# Nanobody design review: a restriction endonuclease PLD domain-containing protein

The binder covers a largely helical surface where exposed glutamates lie beside a hydrophobic patch of tyrosine and methionine, bordered by a short loop. This surface belongs to a restriction endonuclease PLD domain-containing protein from Gammaproteobacteria, and the sequence used may be a single domain of it.

Target sequence: MDIKLTNNSKYENHLTLLSSLIESSDESILCSGWIKPEGIQAIRSAIEAALRKKAKITIISNEFHTKGSSAKIISEWPEVSHFMAKKKHGTIHSKIYYFQTNDSYDAVIGSANITQGGLSSSDELSVHLTGKVGEDIQIRIKEYLDEMQNYLQAQP

Starting nanobody: QVQLQESGGGLVQAGGSLRLSCAASGITDSNYNAAWYRQTPGKQRERIAIIRSDGDINYVDSVKGRFTISRDDAKNTMYLQMNSLIPEDTAVYYCNLFEFTGLTLTYFWGRGTQVTVSS

This is the structural model for those sequences.
Amino acid sequence: MDIKLTNNSKYENHLTLLSSLIESSDESILCSGWIKPEGIQAIRSAIEAALRKKAKITIISNEFHTKGSSAKIISEWPEVSHFMAKKKHGTIHSKIYYFQTNDSYDAVIGSANITQGGLSSSDELSVHLTGKVGEDIQIRIKEYLDEMQNYLQAQP
Amino acid sequence: QVQLQESGGGLVQAGGSLRLSCAASGITDSNYNAAWYRQTPGKQRERIAIIRSDGDINYVDSVKGRFTISRDDAKNTMYLQMNSLIPEDTAVYYCNLFEFTGLTLTYFWGRGTQVTVSS
């Protein structure tokens, strides 16, 4: 397992990192409590490139902070699974981006939402984990994301 | 407070069988997921079997076909039937329950039970 820090600098930011991971992965799970239209538009080309390769893409967010324009943009991709937490579920505040190809994974966990600020213009910090499927931390990250999806599906 | 107690571990010859049990107290419903982990000295814990609250079951390849996880919700007890044991199965086995409620993932762990498979 490899661990790096990432932030939003003039030379590297969350937008370039997440776009690259989306494009190169067979499975992407994007969990962000806030998704703004500018944020989702900034990663649109990466999402569409991944979908052309038949990658599995899941987006998880809060309904209150995503409904309207962002949800409309996401709905243009019927292949993308989109789960929105409603008020009754509670509020998602985690920012977790999980990527997998074969037996390798990447995870980006930190402060950055899918917004213009989170992806590029605000001071944000995340850890970038790289490793193998079956490592304890990978199991825990994937379990958290999978259980969140199951919970939201079971209580529409 | 949820508490877990494993039983059924011990020494067994290669090719033999053991059945592990995990009794849970403090459980109020069957919304939990249940798993077995194992750990050998100097290595990280490995999840080897899971049975979810909806009945979905998965195994790691190294135990698939030899181990069977099950649950008895009336008794709040989870089981691991281990057949065709090999020396590589020697480990401390941990019972795990977890649930996701209110956007919070909560884990409960047993103290572990030793399984030793002799050649």

All structures here are predicted, and the effect of each sequence change is inferred from computation rather than measured. Numbering is sequential along each chain and follows no antibody scheme. Each round modifies the working design, meaning the best one so far.

## CDR3 on the helical face

At the start, the binder's CDR3 lays Phe98, Phe100, Leu103 and Leu105 against the target. Binder Arg47 and Arg52 form salt bridges with target Glu143 and Glu147, respectively.

Round 1 tries p.Ile50Met + p.Phe98Ser + p.Phe100Tyr, and in summary the prediction is a large setback. In the working design, binder Phe98 rests against target Glu143 and Glu147, while binder Phe100 lies on target Tyr144, Glu147, Met148 and Tyr151. Ile50, in CDR2, only grazes target Glu143. The variant cannot be placed reliably, so its contacts are unknown. Serine probably gives up packing, and tyrosine may push a hydroxyl into a snug site.

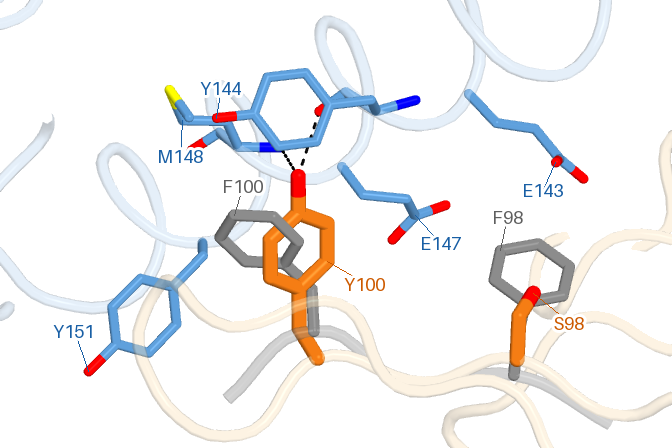
Binder edits p.Phe100Tyr + p.Phe98Ser, with old side chains in gray, new ones in orange, and target Glu143, Tyr144, Glu147, Met148 and Tyr151 in blue. Dashes in these pictures mark polar contacts in a single prediction; some don't hold up in repeat predictions, and the text doesn't count them.

Round 2 assesses p.Phe98Lys + p.Phe100Leu + p.Tyr107Arg, and the computed verdict is strongly detrimental. Binder Tyr107 normally hydrogen-bonds to target Glu143. Positive charges might seem suited to the nearby glutamates, but no dependable binding mode emerges. A likely reading is that flexible, charged side chains cannot replace the broad surfaces of the lost rings.

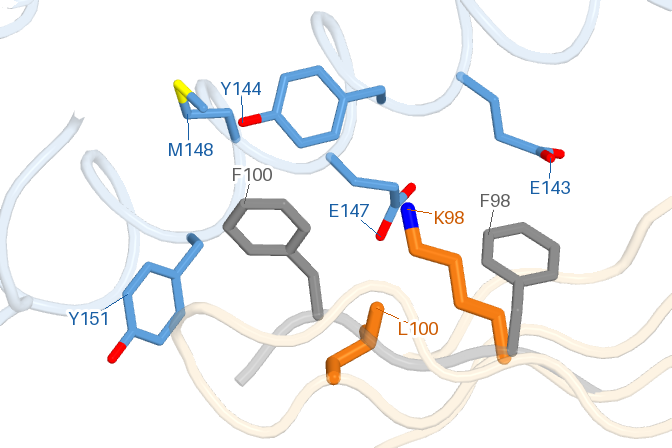
Binder edits p.Phe100Leu + p.Phe98Lys, laid onto the earlier design's pose, with target Glu143, Tyr144, Glu147 and Tyr151.

Built into the working design in round 3, p.Gly102Asp + p.Leu105Ile + p.Tyr107Trp is predicted to loosen binding. Beforehand, the backbone of binder Gly102 hydrogen-bonds to target Tyr151, and binder Leu105 leans on target Tyr144. The new arrangement is uncertain. Added negative charge near an acidic surface, altered branching and a bulkier ring could each contribute.

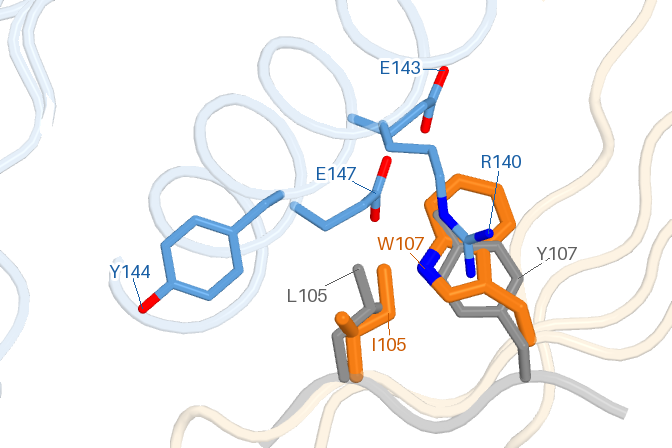
Binder edits p.Tyr107Trp + p.Leu105Ile, with target Arg140, Glu143, Tyr144 and Glu147.

In round 4, the model says p.Phe100Leu + p.Leu103Val + p.Tyr107Arg greatly weakens the interface. Binder Leu103 sits between the target's His89 to Ile92 segment and its helical Met148 and Tyr151. The shorter valine may fail to span that space, although the variant has no trustworthy placement and shares its other edits with round 2.

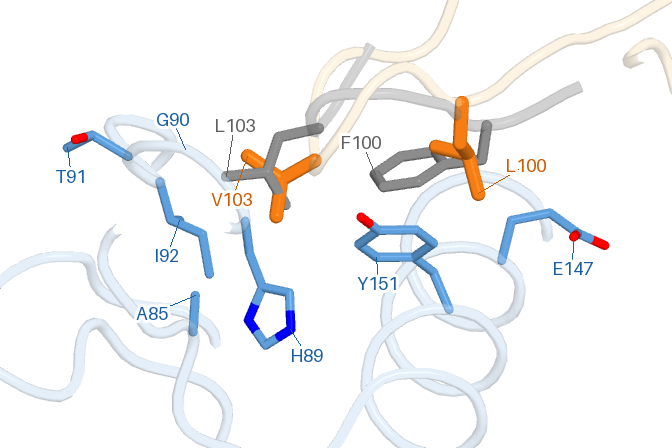
Binder edits p.Leu103Val + p.Phe100Leu, with target Ala85, His89 to Ile92, Glu147 and Tyr151.

Round 5, p.Phe98Tyr + p.Phe100Trp + p.Leu103Asp, amounts to a large predicted setback. The model finds no convincing complex. Aspartate would put a charge where binder Leu103 meets target Ile92 and Met148, which is usually costly, and the enlarged rings may also fit poorly. The starting nanobody remains the working design.

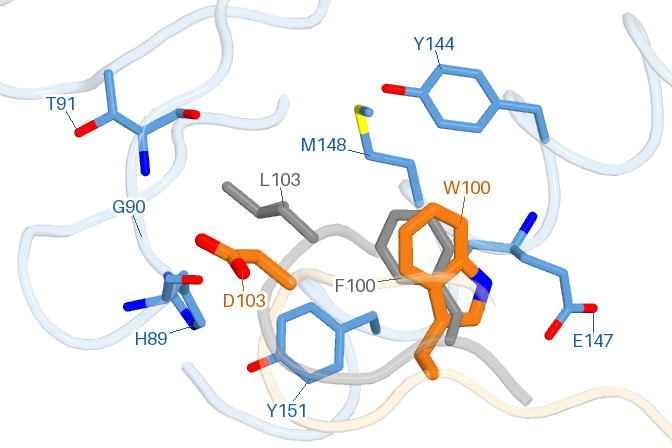
Binder edits p.Leu103Asp + p.Phe100Trp, laid onto the earlier design's pose, with target His89 to Thr91, Tyr144, Met148 and Tyr151.

## The flank and tip of CDR3

For round 6, p.Ala34Met + p.Ile57Thr + p.Tyr107Phe, the modelled verdict is detrimental. Binder Ala34 in CDR1 and Ile57 in CDR2 have no consistent contact with the target, so any effect from them is probably indirect. Phenylalanine at binder position 107 lacks the hydroxyl for bonding to target Glu143. With the variant's placement unresolved, the loss cannot be assigned to any one edit.

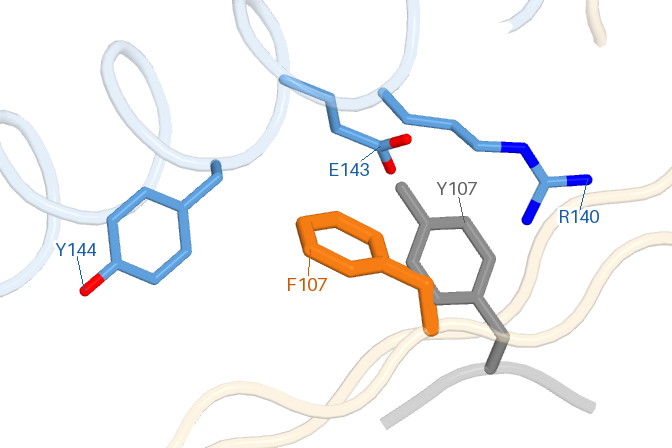
Binder edit p.Tyr107Phe, with target Arg140, Glu143 and Tyr144.

Introduced in round 7, p.Gly102Phe + p.Leu103Phe + p.Tyr107Phe is expected to tighten binding greatly. Binder Phe103 keeps the leucine's partners and also reaches target Ala85 and Leu152, suggesting that a ring fills this hydrophobic site more fully. Binder Phe107 trades the hydrogen bond for packing against target Ile139, Arg140 and Glu143, whose side chains all offer nonpolar carbon. Binder Phe102 retains the backbone bond to target Tyr151.

The framework contacts change too. Binder Tyr37 meets target Ile139, binder Gln44 meets target Val133, and binder Trp109 hydrogen-bonds to target Asp136. Meanwhile, binder Asn33 loses its hydrogen bond to target Glu147, and binder Arg47 leaves target Ile139. The gain belongs to the combination, especially as p.Tyr107Phe also appears in round 6. All three edits are carried forward.

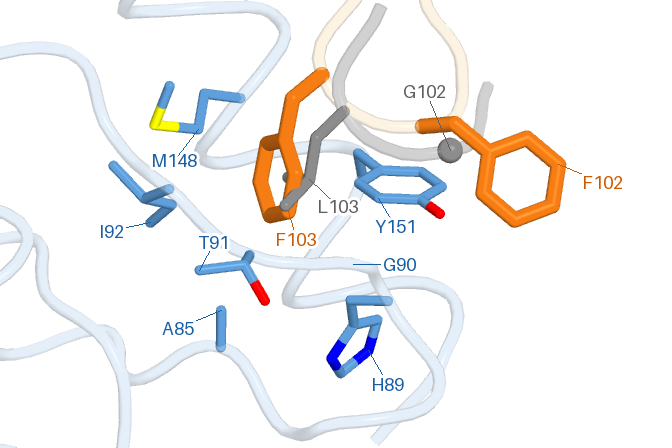
Binder edits p.Leu103Phe + p.Gly102Phe, with target Ala85, His89 to Ile92, Met148 and Tyr151.

## Loop positions around the rim

In round 8, the model indicates that p.Asp29Asn + p.Thr104Val + p.Thr106Phe strengthens the interface. None of these binder positions, in CDR1 and CDR3, holds a steady contact before or after. Binder Phe102 even loses its backbone bond to target Tyr151, and binder Phe103 no longer reaches target Ala85. The contacts do not explain the gain, though a change in loop shape or charge is possible. These edits join the working design.

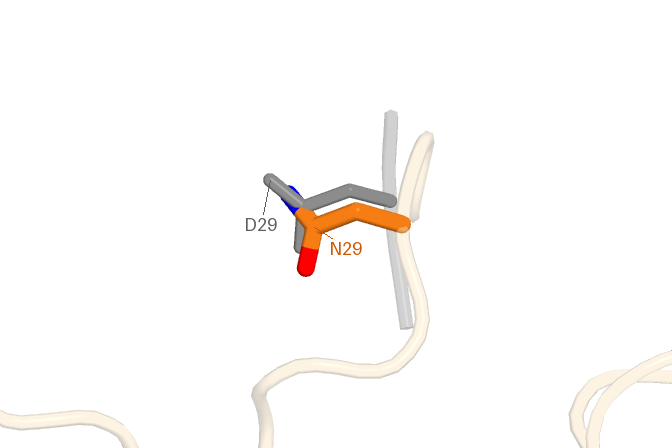
Binder edit p.Asp29Asn, with no target residue close enough to draw.

The summary for round 9, p.Thr28Ser + p.Ser30Leu + p.Ser53Arg, is a large predicted setback. These CDR1 and CDR2 positions do not steadily touch the target in the working design, yet the variant has no reliable placement. The contacts offer no explanation, and the edits are dropped.

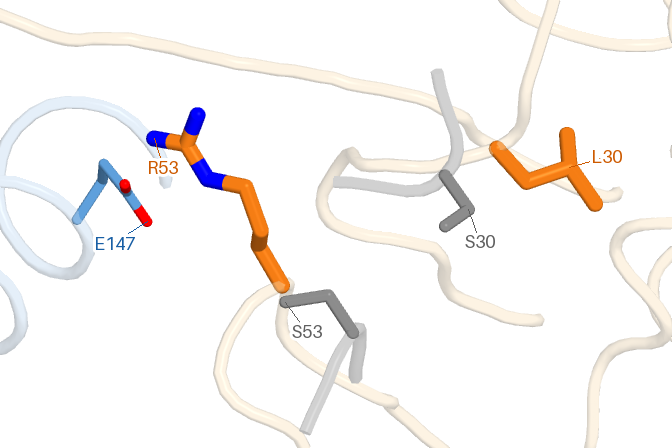
Binder edits p.Ser53Arg + p.Ser30Leu, with target Glu147.

## The hydrophobic centre

Round 10 evaluates p.Phe100Val + p.Phe103Ala + p.Leu105Ile, with a computed verdict of severely detrimental. Binder Phe100 and Phe103 both cover target Met148 and Tyr151, while binder Leu105 now rests on target Glu143 and Tyr144. No credible complex is predicted for the variant. Replacing both rings with small side chains presumably leaves the patch underfilled, even though the replacements are nonpolar.

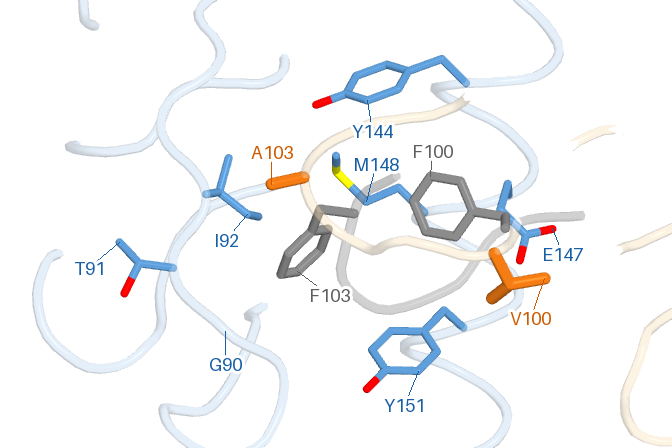
Binder edits p.Phe103Ala + p.Phe100Val, with target Gly90 to Ile92, Tyr144, Met148 and Tyr151.

Placed in the working design in round 11, p.Phe100Leu + p.Phe103Arg + p.Phe107Tyr sharply loosens predicted binding. The new contacts cannot be read with confidence. Arginine would bring a charge into the hydrophobic site of binder Phe103, as aspartate would in round 5, so that site may disfavor either sign. Both rounds also replace binder Phe100, however, and this one restores the hydroxyl at position 107. The round 8 design stays in place.

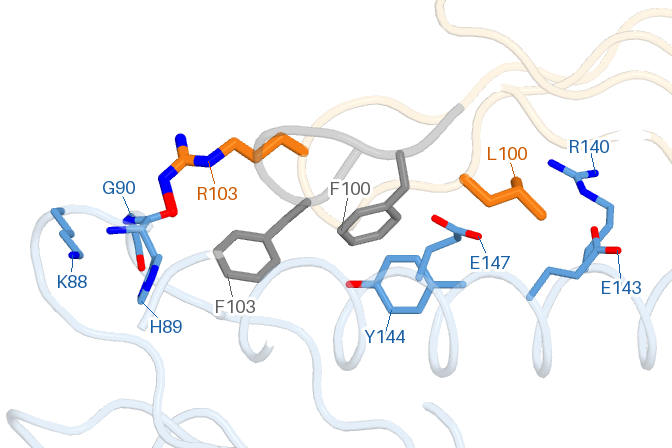
Binder edits p.Phe103Arg + p.Phe100Leu, with target Lys88 to Gly90, Arg140, Glu143, Tyr144 and Glu147.

## The periphery of the CDRs

For round 12, the model says p.Ala34Val + p.Glu99Arg + p.Thr101Val strengthens the interface. Binder Thr101 only brushes target Tyr151 beforehand, and none of the new residues makes a lasting contact. Nearby, binder Phe103 gains a backbone hydrogen bond to target Tyr144. CDR3 may settle differently, and exchanging glutamate for arginine may suit the acidic surface from a distance, but neither effect is isolated. All three edits are kept.

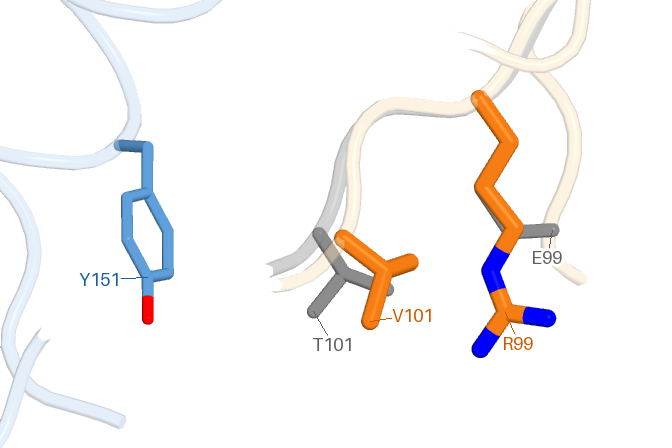
Binder edits p.Thr101Val + p.Glu99Arg, with target Tyr151.

Round 13, p.Thr28Ser + p.Ser53Arg + p.Asp56Thr, comes out as a predicted setback. These CDR1 and CDR2 residues lack stable target contacts in either form. Binder Phe103 loses touch with target Leu152, which could reflect a small indirect shift at the CDR3 tip. The working design is unchanged.

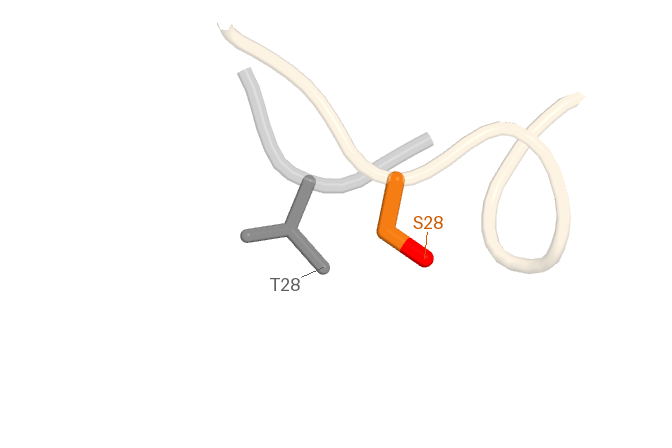
Binder edit p.Thr28Ser, with no target residue near enough to show.

Round 14 tests p.Thr28Ser + p.Ser30Leu + p.Asp56Thr, and the modelled verdict is roughly inconsequential. No contact is gained or lost, and the edits are not adopted. This set overlaps those of rounds 9 and 13 but omits p.Ser53Arg, suggesting that the arginine contributes to the losses in those particular combinations.

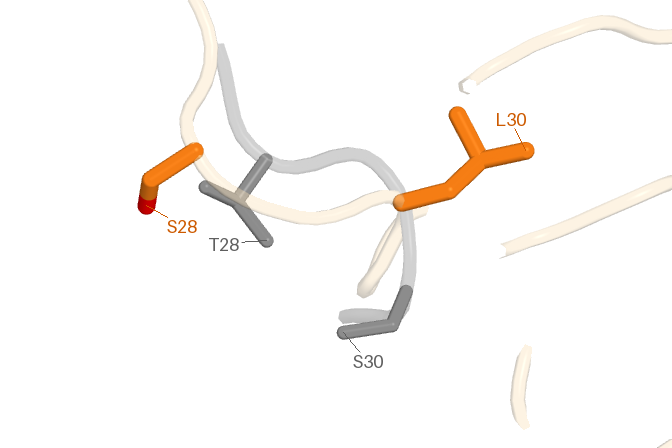
Binder edits p.Thr28Ser + p.Ser30Leu, with no target residue within drawing range.

Added to the working design in round 15, p.Ser53Arg + p.Asp56Thr + p.Asn58Lys is predicted to preserve binding at about the same level. These CDR2 positions make no steady target contact before or after, and the extra positive charge brings no evident benefit. Binder Arg53 is therefore tolerated in some settings. Both losing sets that contain it also carry p.Thr28Ser, but the contacts do not show why that pairing would matter. The round 12 design remains the working design.

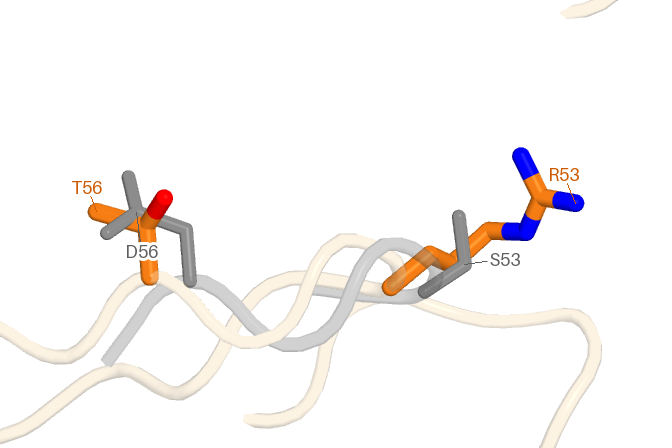
Binder edits p.Ser53Arg + p.Asp56Thr, with no target residue close enough to appear.

## Contacts around the target's glutamates

In round 16, the model finds that p.Arg52Tyr + p.Phe98Leu + p.Phe107Leu greatly weakens the interface. The salt bridge from binder Arg52 to target Glu147 disappears, and the tyrosine only skims target Glu147 and Asn150. Binder Leu98 still lies against both glutamates, but binder Leu107 keeps only target Arg140, giving up Ile139 and Glu143.

Elsewhere, binder Leu105 picks up target Arg140, while binder Phe103 loses both its backbone bond to target Tyr144 and its contact with target Leu152. Lost charge pairing and thinner packing probably act together. The edits are discarded.

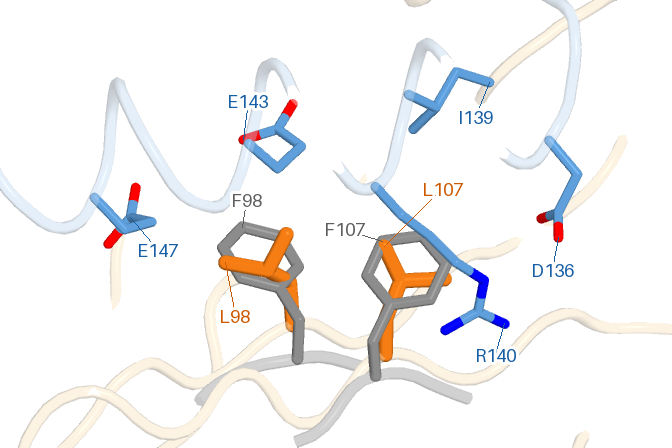
Binder edits p.Phe107Leu + p.Phe98Leu, with target Asp136, Ile139, Arg140, Glu143 and Glu147.

## The whole interface

The best design overall is that of round 12, which combines the edits of rounds 7, 8 and 12. It is predicted to be far better than the starting nanobody, and its interface is modelled with confidence.

Final sequence: QVQLQESGGGLVQAGGSLRLSCAASGITNSNYNVAWYRQTPGKQRERIAIIRSDGDINYVDSVKGRFTISRDDAKNTMYLQMNSLIPEDTAVYYCNLFRFVFFVLFFFWGRGTQVTVSS

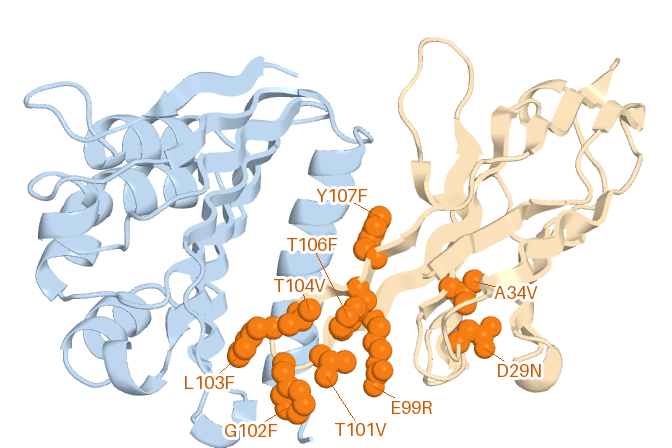
The whole final complex, with the target in pale blue, the binder in pale orange and side chains that differ from the start as orange spheres.

The predictions favor an aromatic, nonpolar CDR3 on this target. Binder Phe103 fills the site between the target's His89 to Ile92 segment and its Met148, Tyr151 and Leu152, while binder Phe100 covers the adjoining surface from target Tyr144 to Tyr151. Binder Phe98, Leu105 and Phe107 continue the packing across the target's glutamates toward its Ile139.

Around that core, the favored design pairs binder Arg47 with target Glu143 and binder Arg52 with target Glu147. The framework extends the footprint: binder Tyr37 and Trp109 meet target Ile139, the tryptophan also hydrogen-bonds to target Asp136, and binder Gln44 lies against target Lys132 to Gly134.

Because the edits come in groups, advice on single positions is inferred. The predictions favor keeping phenylalanine at binder positions 98, 100, 103 and 107, leucine at 105 and arginine at 52. They argue against shrinking those rings, placing charges in the packed core or giving up the salt bridge to target Glu147. Positions without direct contacts also matter: such sets help when they include nonpolar replacements for CDR3 threonines, whereas those confined to CDR1 and CDR2 are neutral at best.